Student: My target is a putative pre-16S rRNA nuclease from Bacteroidota, possibly just one domain of it. I also have a 90-residue helical minibinder.

Target: MARILAIDFGTKRTGIAVSDRGRMIATPLETIEGQYLHSWLENYFTKEPVDTIVVGEPKRMNGQASGPAEALENFVRFITKKYPDKKIVRQDERFTSLIAKQTLITAGASKKQRQDKKKLDTISAVIILQDYMSANPG

Starting binder: SNEEEEILMEQKIILVIMLRLRIMDIEEFLDKYRKGLLSKEEIKFRLRKIEKQRENIKYFIKQYGNEELAPLIEKAEELFKQADEVFAEV

Predicted structure:
Amino acid sequence: MARILAIDFGTKRTGIAVSDRGRMIATPLETIEGQYLHSWLENYFTKEPVDTIVVGEPKRMNGQASGPAEALENFVRFITKKYPDKKIVRQDERFTSLIAKQTLITAGASKKQRQDKKKLDTISAVIILQDYMSANPG
Amino acid sequence: SNEEEEILMEQKIILVIMLRLRIMDIEEFLDKYRKGLLSKEEIKFRLRKIEKQRENIKYFIKQYGNEELAPLIEKAEELFKQADEVFAEV
Repeated sequence: MARILAIDFGTKRTGIAVSDRGRMIATPLETIEGQYLHSWLENYFTKEPVDTIVVGEPKRMNGQASGPAEALENFVRFITKKYPDKKIVRQDERFTSLIAKQTLITAGASKKQRQDKKKLDTISAVIILQDYMSANPG
Repeated sequence: SNEEEEILMEQKIILVIMLRLRIMDIEEFLDKYRKGLLSKEEIKFRLRKIEKQRENIKYFIKQYGNEELAPLIEKAEELFKQADEVFAEV
């Protein structure tokens, strides 16, 4: 079975999580520096079967786009054109960073671990993916 | 070692995420069910989904649960039991 990949997109850093082939468990995979994201994705897709890409979408209170939102839109447009056979899904992630920090506290993470931005990025991607899979069993 | 501690911490984080998401999903289901907002077909679908999710998470609770996570685990287990009660009603 093909995997689901979740992306917590950022212009500087992007967090990646991946599902198992049973699509039940989301696992942190990697944090990618911005300039390497496209090549990383291309390489990963040659090695692993992925049929769905879930992209986190921060929604603003008034819905207005900003510079980071424009970069996200450009990224989604790029992957949609480049990977027409893959399903592209946008998932609400407005409070994912706060939930990620609270999750680390609950799990007993050290102060150093809670302040690790790369860890937070991958945990945010895990939350996005697990939330998507919970709403879309199967 | 630091590597072993990181692996264990990662697994605990995944368990916390799974527990919180299951709690939210079941609470939303139960609220809608009790308000009469769900069709019979949707109730059956949601209950089967919850049962499968319960089986999947049992292993992780057994392997990675601890006293720090007990309140969260107990909350999730209570909600699974409430879903079982709905299943018995339908």

Where does it sit?

Tutor: Binder helix 1 lies against target helices around Thr103 and Ile127, while helix 2 reaches the target's Met24–Ile25 loop and C-terminal end. All structures and binding effects here are computed estimates, untested by experiment. Each mutant is compared with the incumbent, the best binder so far.

Student: Binder Ile14 touches target Thr27. Before I order Ile14Phe, does it hurt binding?

Tutor: Yes, predicted binding suffers. No reliable pose emerges, perhaps because the ring is too bulky beside that target strand.

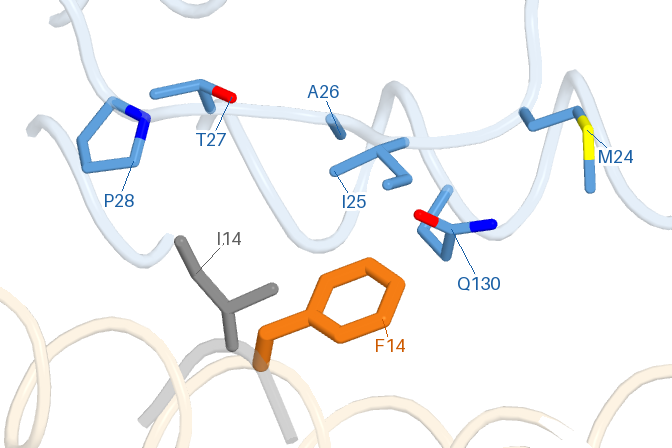
Ile14Phe near target Thr27 and Pro28, with old side chains gray, new ones orange and target residues blue. Only one of the repeated predictions is pictured each time, with dashes for its possible hydrogen bonds; the text counts only contacts that most of the models share.

Student: Binder Val16 rests on target Thr103, Thr106 and Ala107. Good or bad: Val16Leu with Ile14Tyr, at the Thr27 contact?

Tutor: Bad, by prediction, and the binder's placement is uncertain. Another ring at 14 is the suspect, though Leu16 is never tried alone.

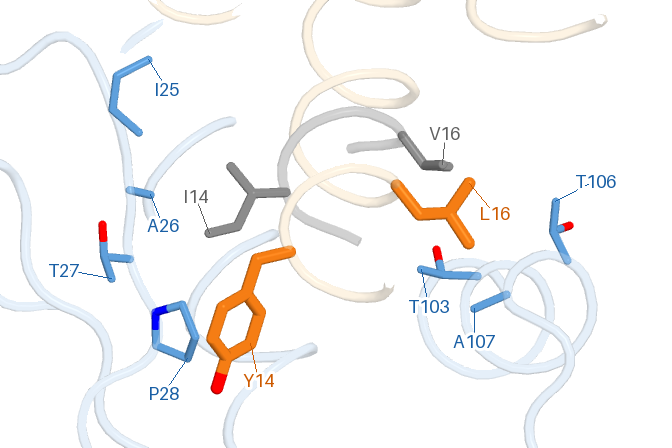
Val16Leu and Ile14Tyr with target Thr27, Thr103 and Ala107.

Student: Binder Ile17 nestles against target Thr103, Val126, Ile127 and Gln130. Does Ile17His sacrifice binding strength?

Tutor: Yes, predicted strength drops, with no dependable pose. A polar ring probably suits this largely greasy patch poorly.

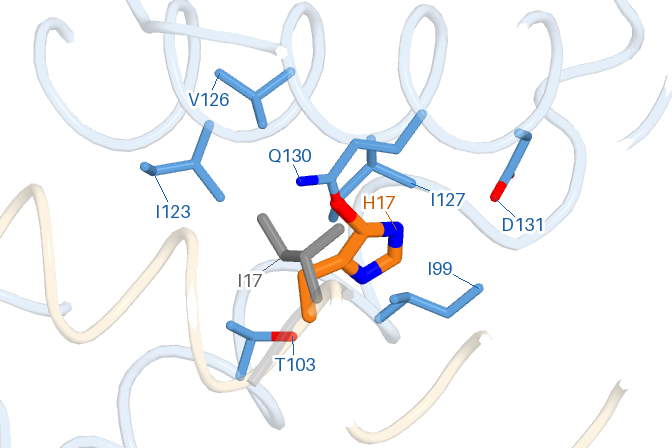
Ile17His with target Thr103, Val126 and Ile127.

Student: Binder Arg22 hydrogen-bonds to target Ser134. Is Arg22Met worth synthesizing for tighter binding?

Tutor: Likely so: predicted binding improves, and it becomes the incumbent. Met22 makes no lasting target contact, so the contacts don't explain the gain.

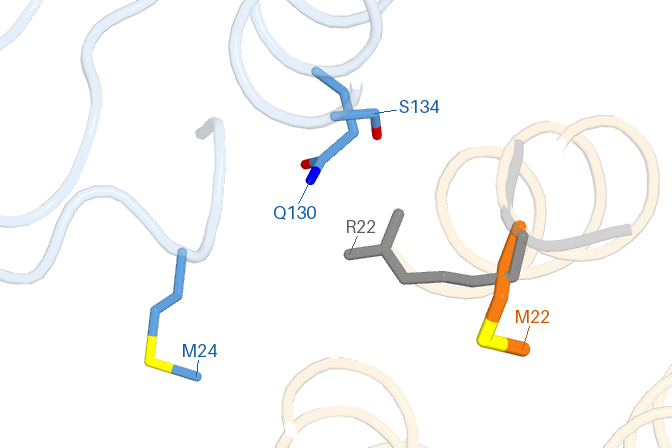
Arg22Met near target Gln130 and Ser134.

Student: Binder Glu10 touches target Pro28, Ile14 now meets Thr27 and Pro28, and Ile17 holds its patch. Would Glu10Val, Ile14Leu and Ile17Tyr together hurt?

Tutor: Yes, predicted binding suffers badly, and no convincing pose forms. Tyrosine may crowd the patch at 17, but any of the three could be responsible.

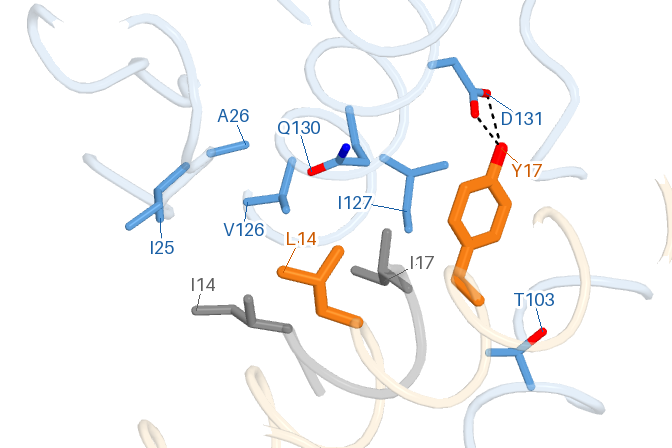
Ile17Tyr and Ile14Leu with target Ile25, Val126 and Ile127.

Student: Binder Lys52 grazes target Met24, and Asn56 lies against target Met24 and Ile25. Good or bad: Lys52Arg with Asn56Gln?

Tutor: Very good in the model, and both enter the incumbent. Arg52 reaches target Ser134 and Pro137. Gln56 stays on target Met24 and hydrogen-bonds to Gln130 and Ser134, while binder Lys49 gains a salt bridge to target Asp131. Longer side chains plausibly bridge the gap better, though the pair shares the credit.

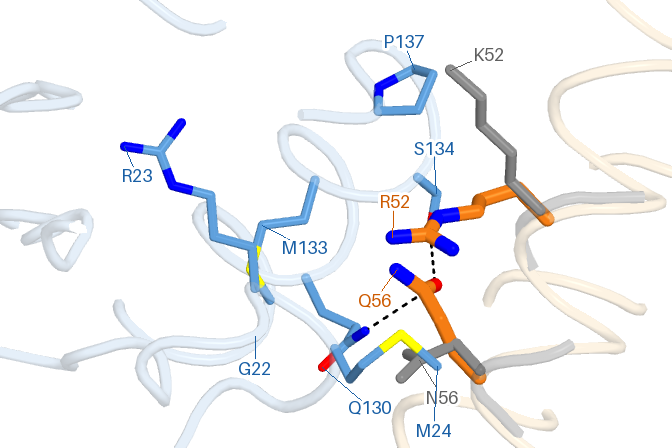
Asn56Gln and Lys52Arg with target Met24, Gln130, Ser134 and Pro137, the old binder overlaid on the new pose.

Student: Besides that salt bridge, binder Lys49 touches target Ser134 and Ala135. Binder Tyr59 covers target Met24 and Ile25. Does Lys49Ala with Tyr59Val sacrifice strength?

Tutor: Yes, the predicted loss is large. Neither replacement holds onto the target. Both are probably too short, and alanine cannot pair with a charge.

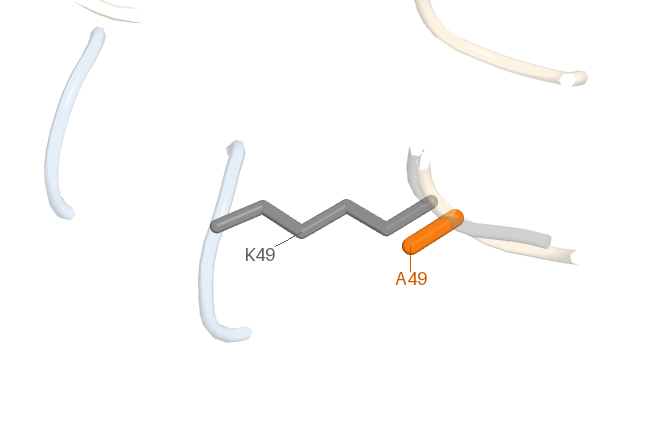
Lys49Ala, the old binder overlaid on the new pose, with no target residue close enough to draw.

Student: Binder Val16 sits on target Thr103, Thr106 and Ala107, and Gln56 bonds to target Gln130 and Ser134. Is Val16Thr with Gln56Thr worth making?

Tutor: No, it is expected to bind far worse. Thr16 loses target Ala107, and Thr56 has no stable contact. Threonine may be too polar for the first spot and too short for the second.

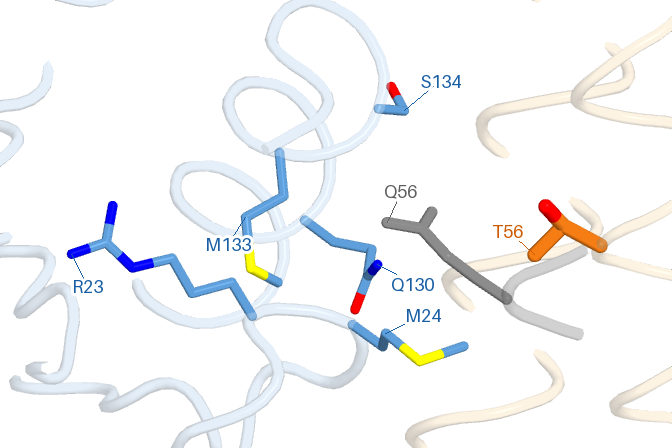
Gln56Thr with target Met24, Gln130 and Ser134.

Student: Binder Arg52 leans on target Ser134 and Pro137, and Phe60 on target Ile25. Before I order Arg52Met with Phe60Tyr, do they hurt?

Tutor: Yes, predicted binding falls sharply. Met52 only brushes target Met24, Tyr60 keeps Ile25, and binder Lys12 loses target Ala107. Lost packing at 52 may contribute, but the added hydroxyl at 60 could too.

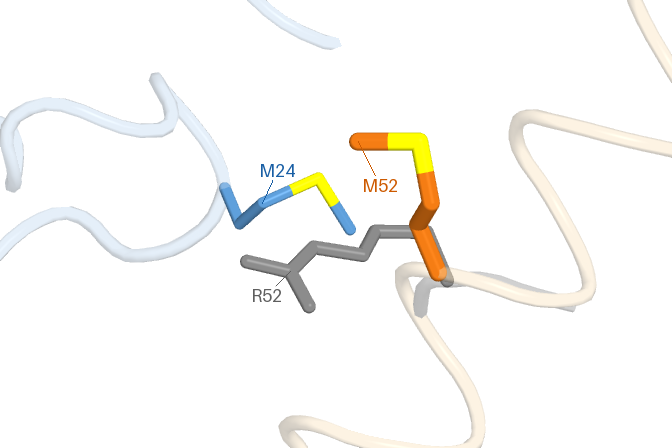
Arg52Met near target Met24, the old binder overlaid on the new pose.

Student: Binder Leu72, in helix 3, skims target Thr106. Good or bad: Leu72Ile with Phe60Trp, at the Ile25 contact?

Tutor: Very bad, by prediction. Trp60 still meets target Ile25 and Ile72 settles on Thr106, but binder Lys12 and Ile13 lose target Ala107 and Thr103, respectively. The substitutions may nudge helix 1 out of place.

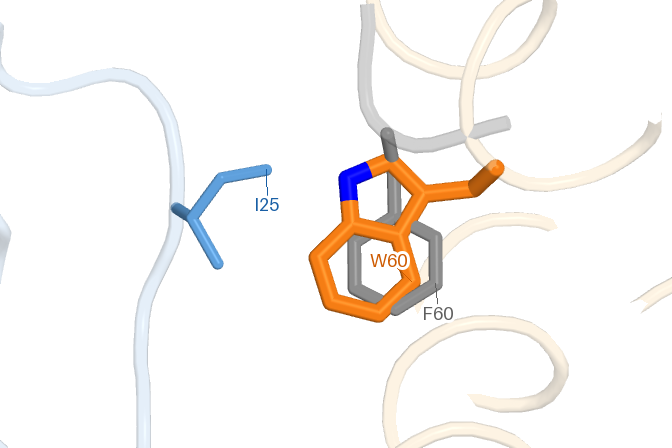
Phe60Trp beside target Ile25.

Student: Does Arg52Leu alone, at the contact with target Ser134 and Pro137, sacrifice strength?

Tutor: No, predicted strength is about the same, and the incumbent keeps Arg52. Leucine touches the same residues, suggesting that packing matters more than charge here.

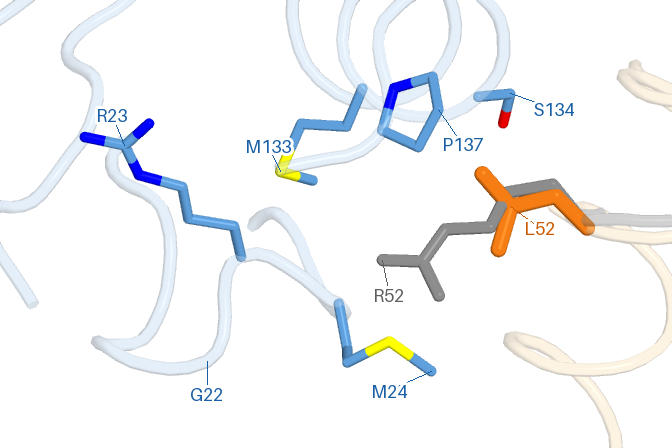
Arg52Leu with target Ser134 and Pro137.

Student: Is Ile14Phe with Lys49Ser and Tyr59Val worth synthesizing? The old residues meet target Thr27 and Pro28, Asp131, and the Met24 loop, respectively.

Tutor: No, it probably binds far worse, and no trustworthy pose appears. Phe14 alone unsettled the starting design, and shortening 49 and 59 may compound that.

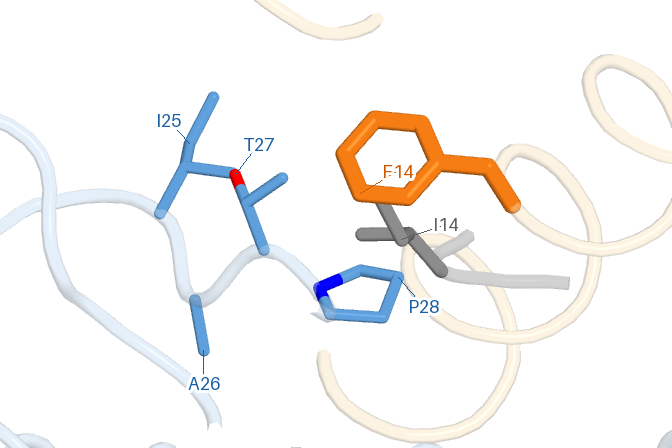
Ile14Phe with target Thr27 and Pro28.

Student: Binder Glu55 just reaches target Met24, which Tyr59 covers along with Ile25. Would Glu55Thr with Tyr59Leu hurt?

Tutor: Yes, modeled binding suffers greatly. Neither new residue stays in contact, and binder Lys49 loses its salt bridge. Leucine, like valine, seems unable to span the distance to the loop.

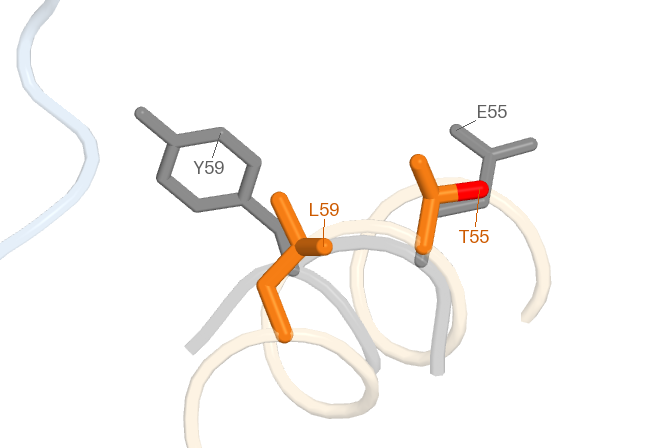
Tyr59Leu and Glu55Thr, the old binder overlaid on the new pose, with no target residue close enough to draw.

Student: Binder Met9 touches target Ala107, Arg20 hydrogen-bonds to target Thr106, and Gln53 touches target Ser134. Good or bad: Met9Leu, Arg20Ile and Gln53Leu?

Tutor: Good, by prediction, so all three join the incumbent. Leu9 adds target Ala109 and Gln113, Ile20 lies on Ile99 and Gln102, and Leu53 keeps Ser134. Binder Gln56 trades its Ser134 bond for one to the target Met24 backbone. Broader nonpolar packing may explain the gain, though no mutation is isolated.

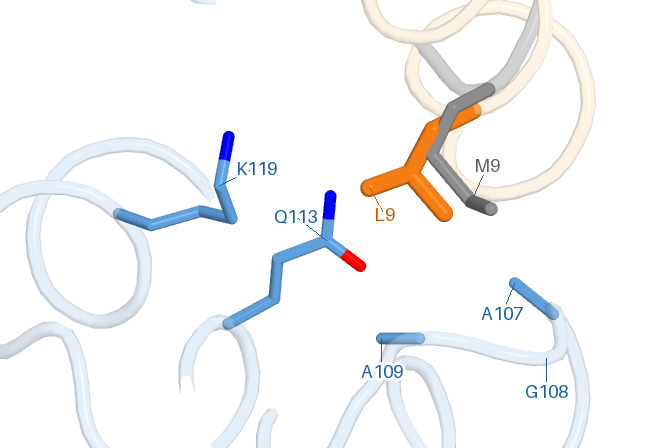
Met9Leu with target Ala107, Ala109 and Gln113.

Student: The binder's own Met24 rests on target Ile99, and Arg52 on target Ser134 and Pro137. Does Met24Leu with Arg52Trp sacrifice strength?

Tutor: Yes, heavily, in the model. Leu24 scarcely reaches target Ile99, while Trp52 exchanges Ser134 for target Met24 and Met133, keeping Pro137. Shorter reach at 24 or bulk at 52 could outweigh those new contacts.

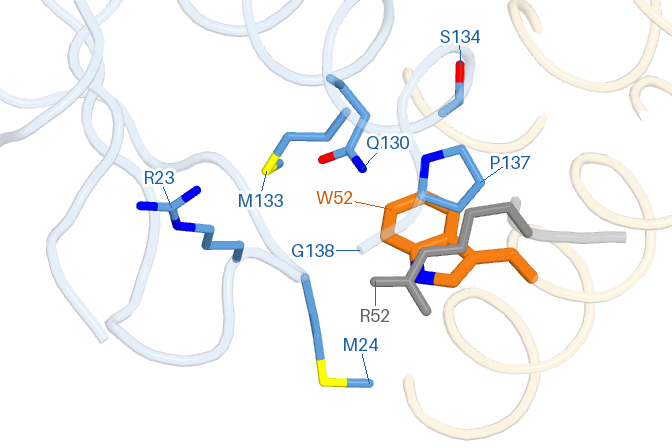
Arg52Trp with target Met24, Met133 and Pro137.

Student: Binder Gln56 bonds to target Gln130 and the target Met24 backbone, and Tyr59 lies on that loop. Is Gln56Leu with Tyr59Phe worth making?

Tutor: No, predicted binding is much weaker. Leu56 touches target Met24 and Ile25 but cannot form those hydrogen bonds, and Phe59 loses steady contact. Both the amide and the hydroxyl may matter.

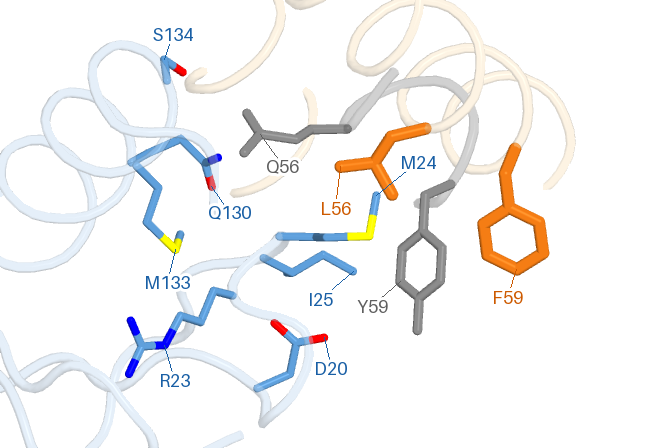
Gln56Leu and Tyr59Phe with target Met24, Ile25 and Gln130.

Student: Which design comes out best?

Tutor: The one carrying Met9Leu, Arg20Ile, Arg22Met, Lys52Arg, Gln53Leu and Asn56Gln. It is predicted to bind far better than the start, with a confidently modeled interface.

Final binder: SNEEEEILLEQKIILVIMLILMIMDIEEFLDKYRKGLLSKEEIKFRLRKIERLREQIKYFIKQYGNEELAPLIEKAEELFKQADEVFAEV

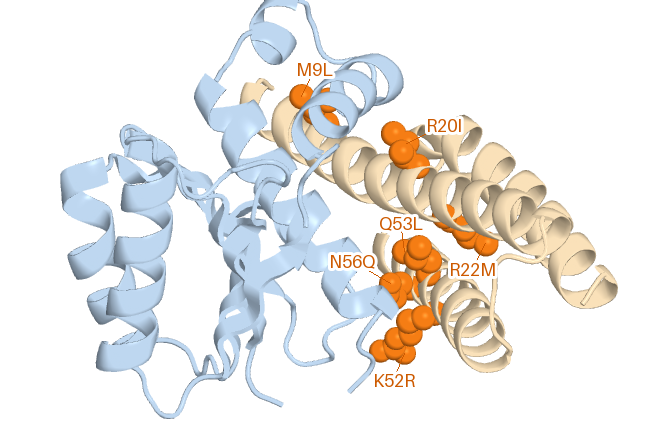
The final complex, target pale blue and binder pale orange, with side chains that differ from the start as orange spheres.

Student: So what does this target want from a binder?

Tutor: On helix 1, the predictions favor an aliphatic face: binder Leu9, Ile13, Val16, Ile17 and Ile20 against the target helices, Ile14 on target Thr27 and Pro28, and Met24 reaching target Ile99. Position 22 needs no hydrogen bond.

On helix 2, they favor reach and well-placed polar groups: binder Lys49 paired with target Asp131, Gln56 bonding to target Gln130 and the loop backbone, and Tyr59 and Phe60 on that loop. Arginine or leucine serves at 52.

They disfavor rings at 14 and 17. Shorter residues at 49, 56 and 59 and larger rings at 60 also look unfavorable, though that evidence comes only from combined mutations.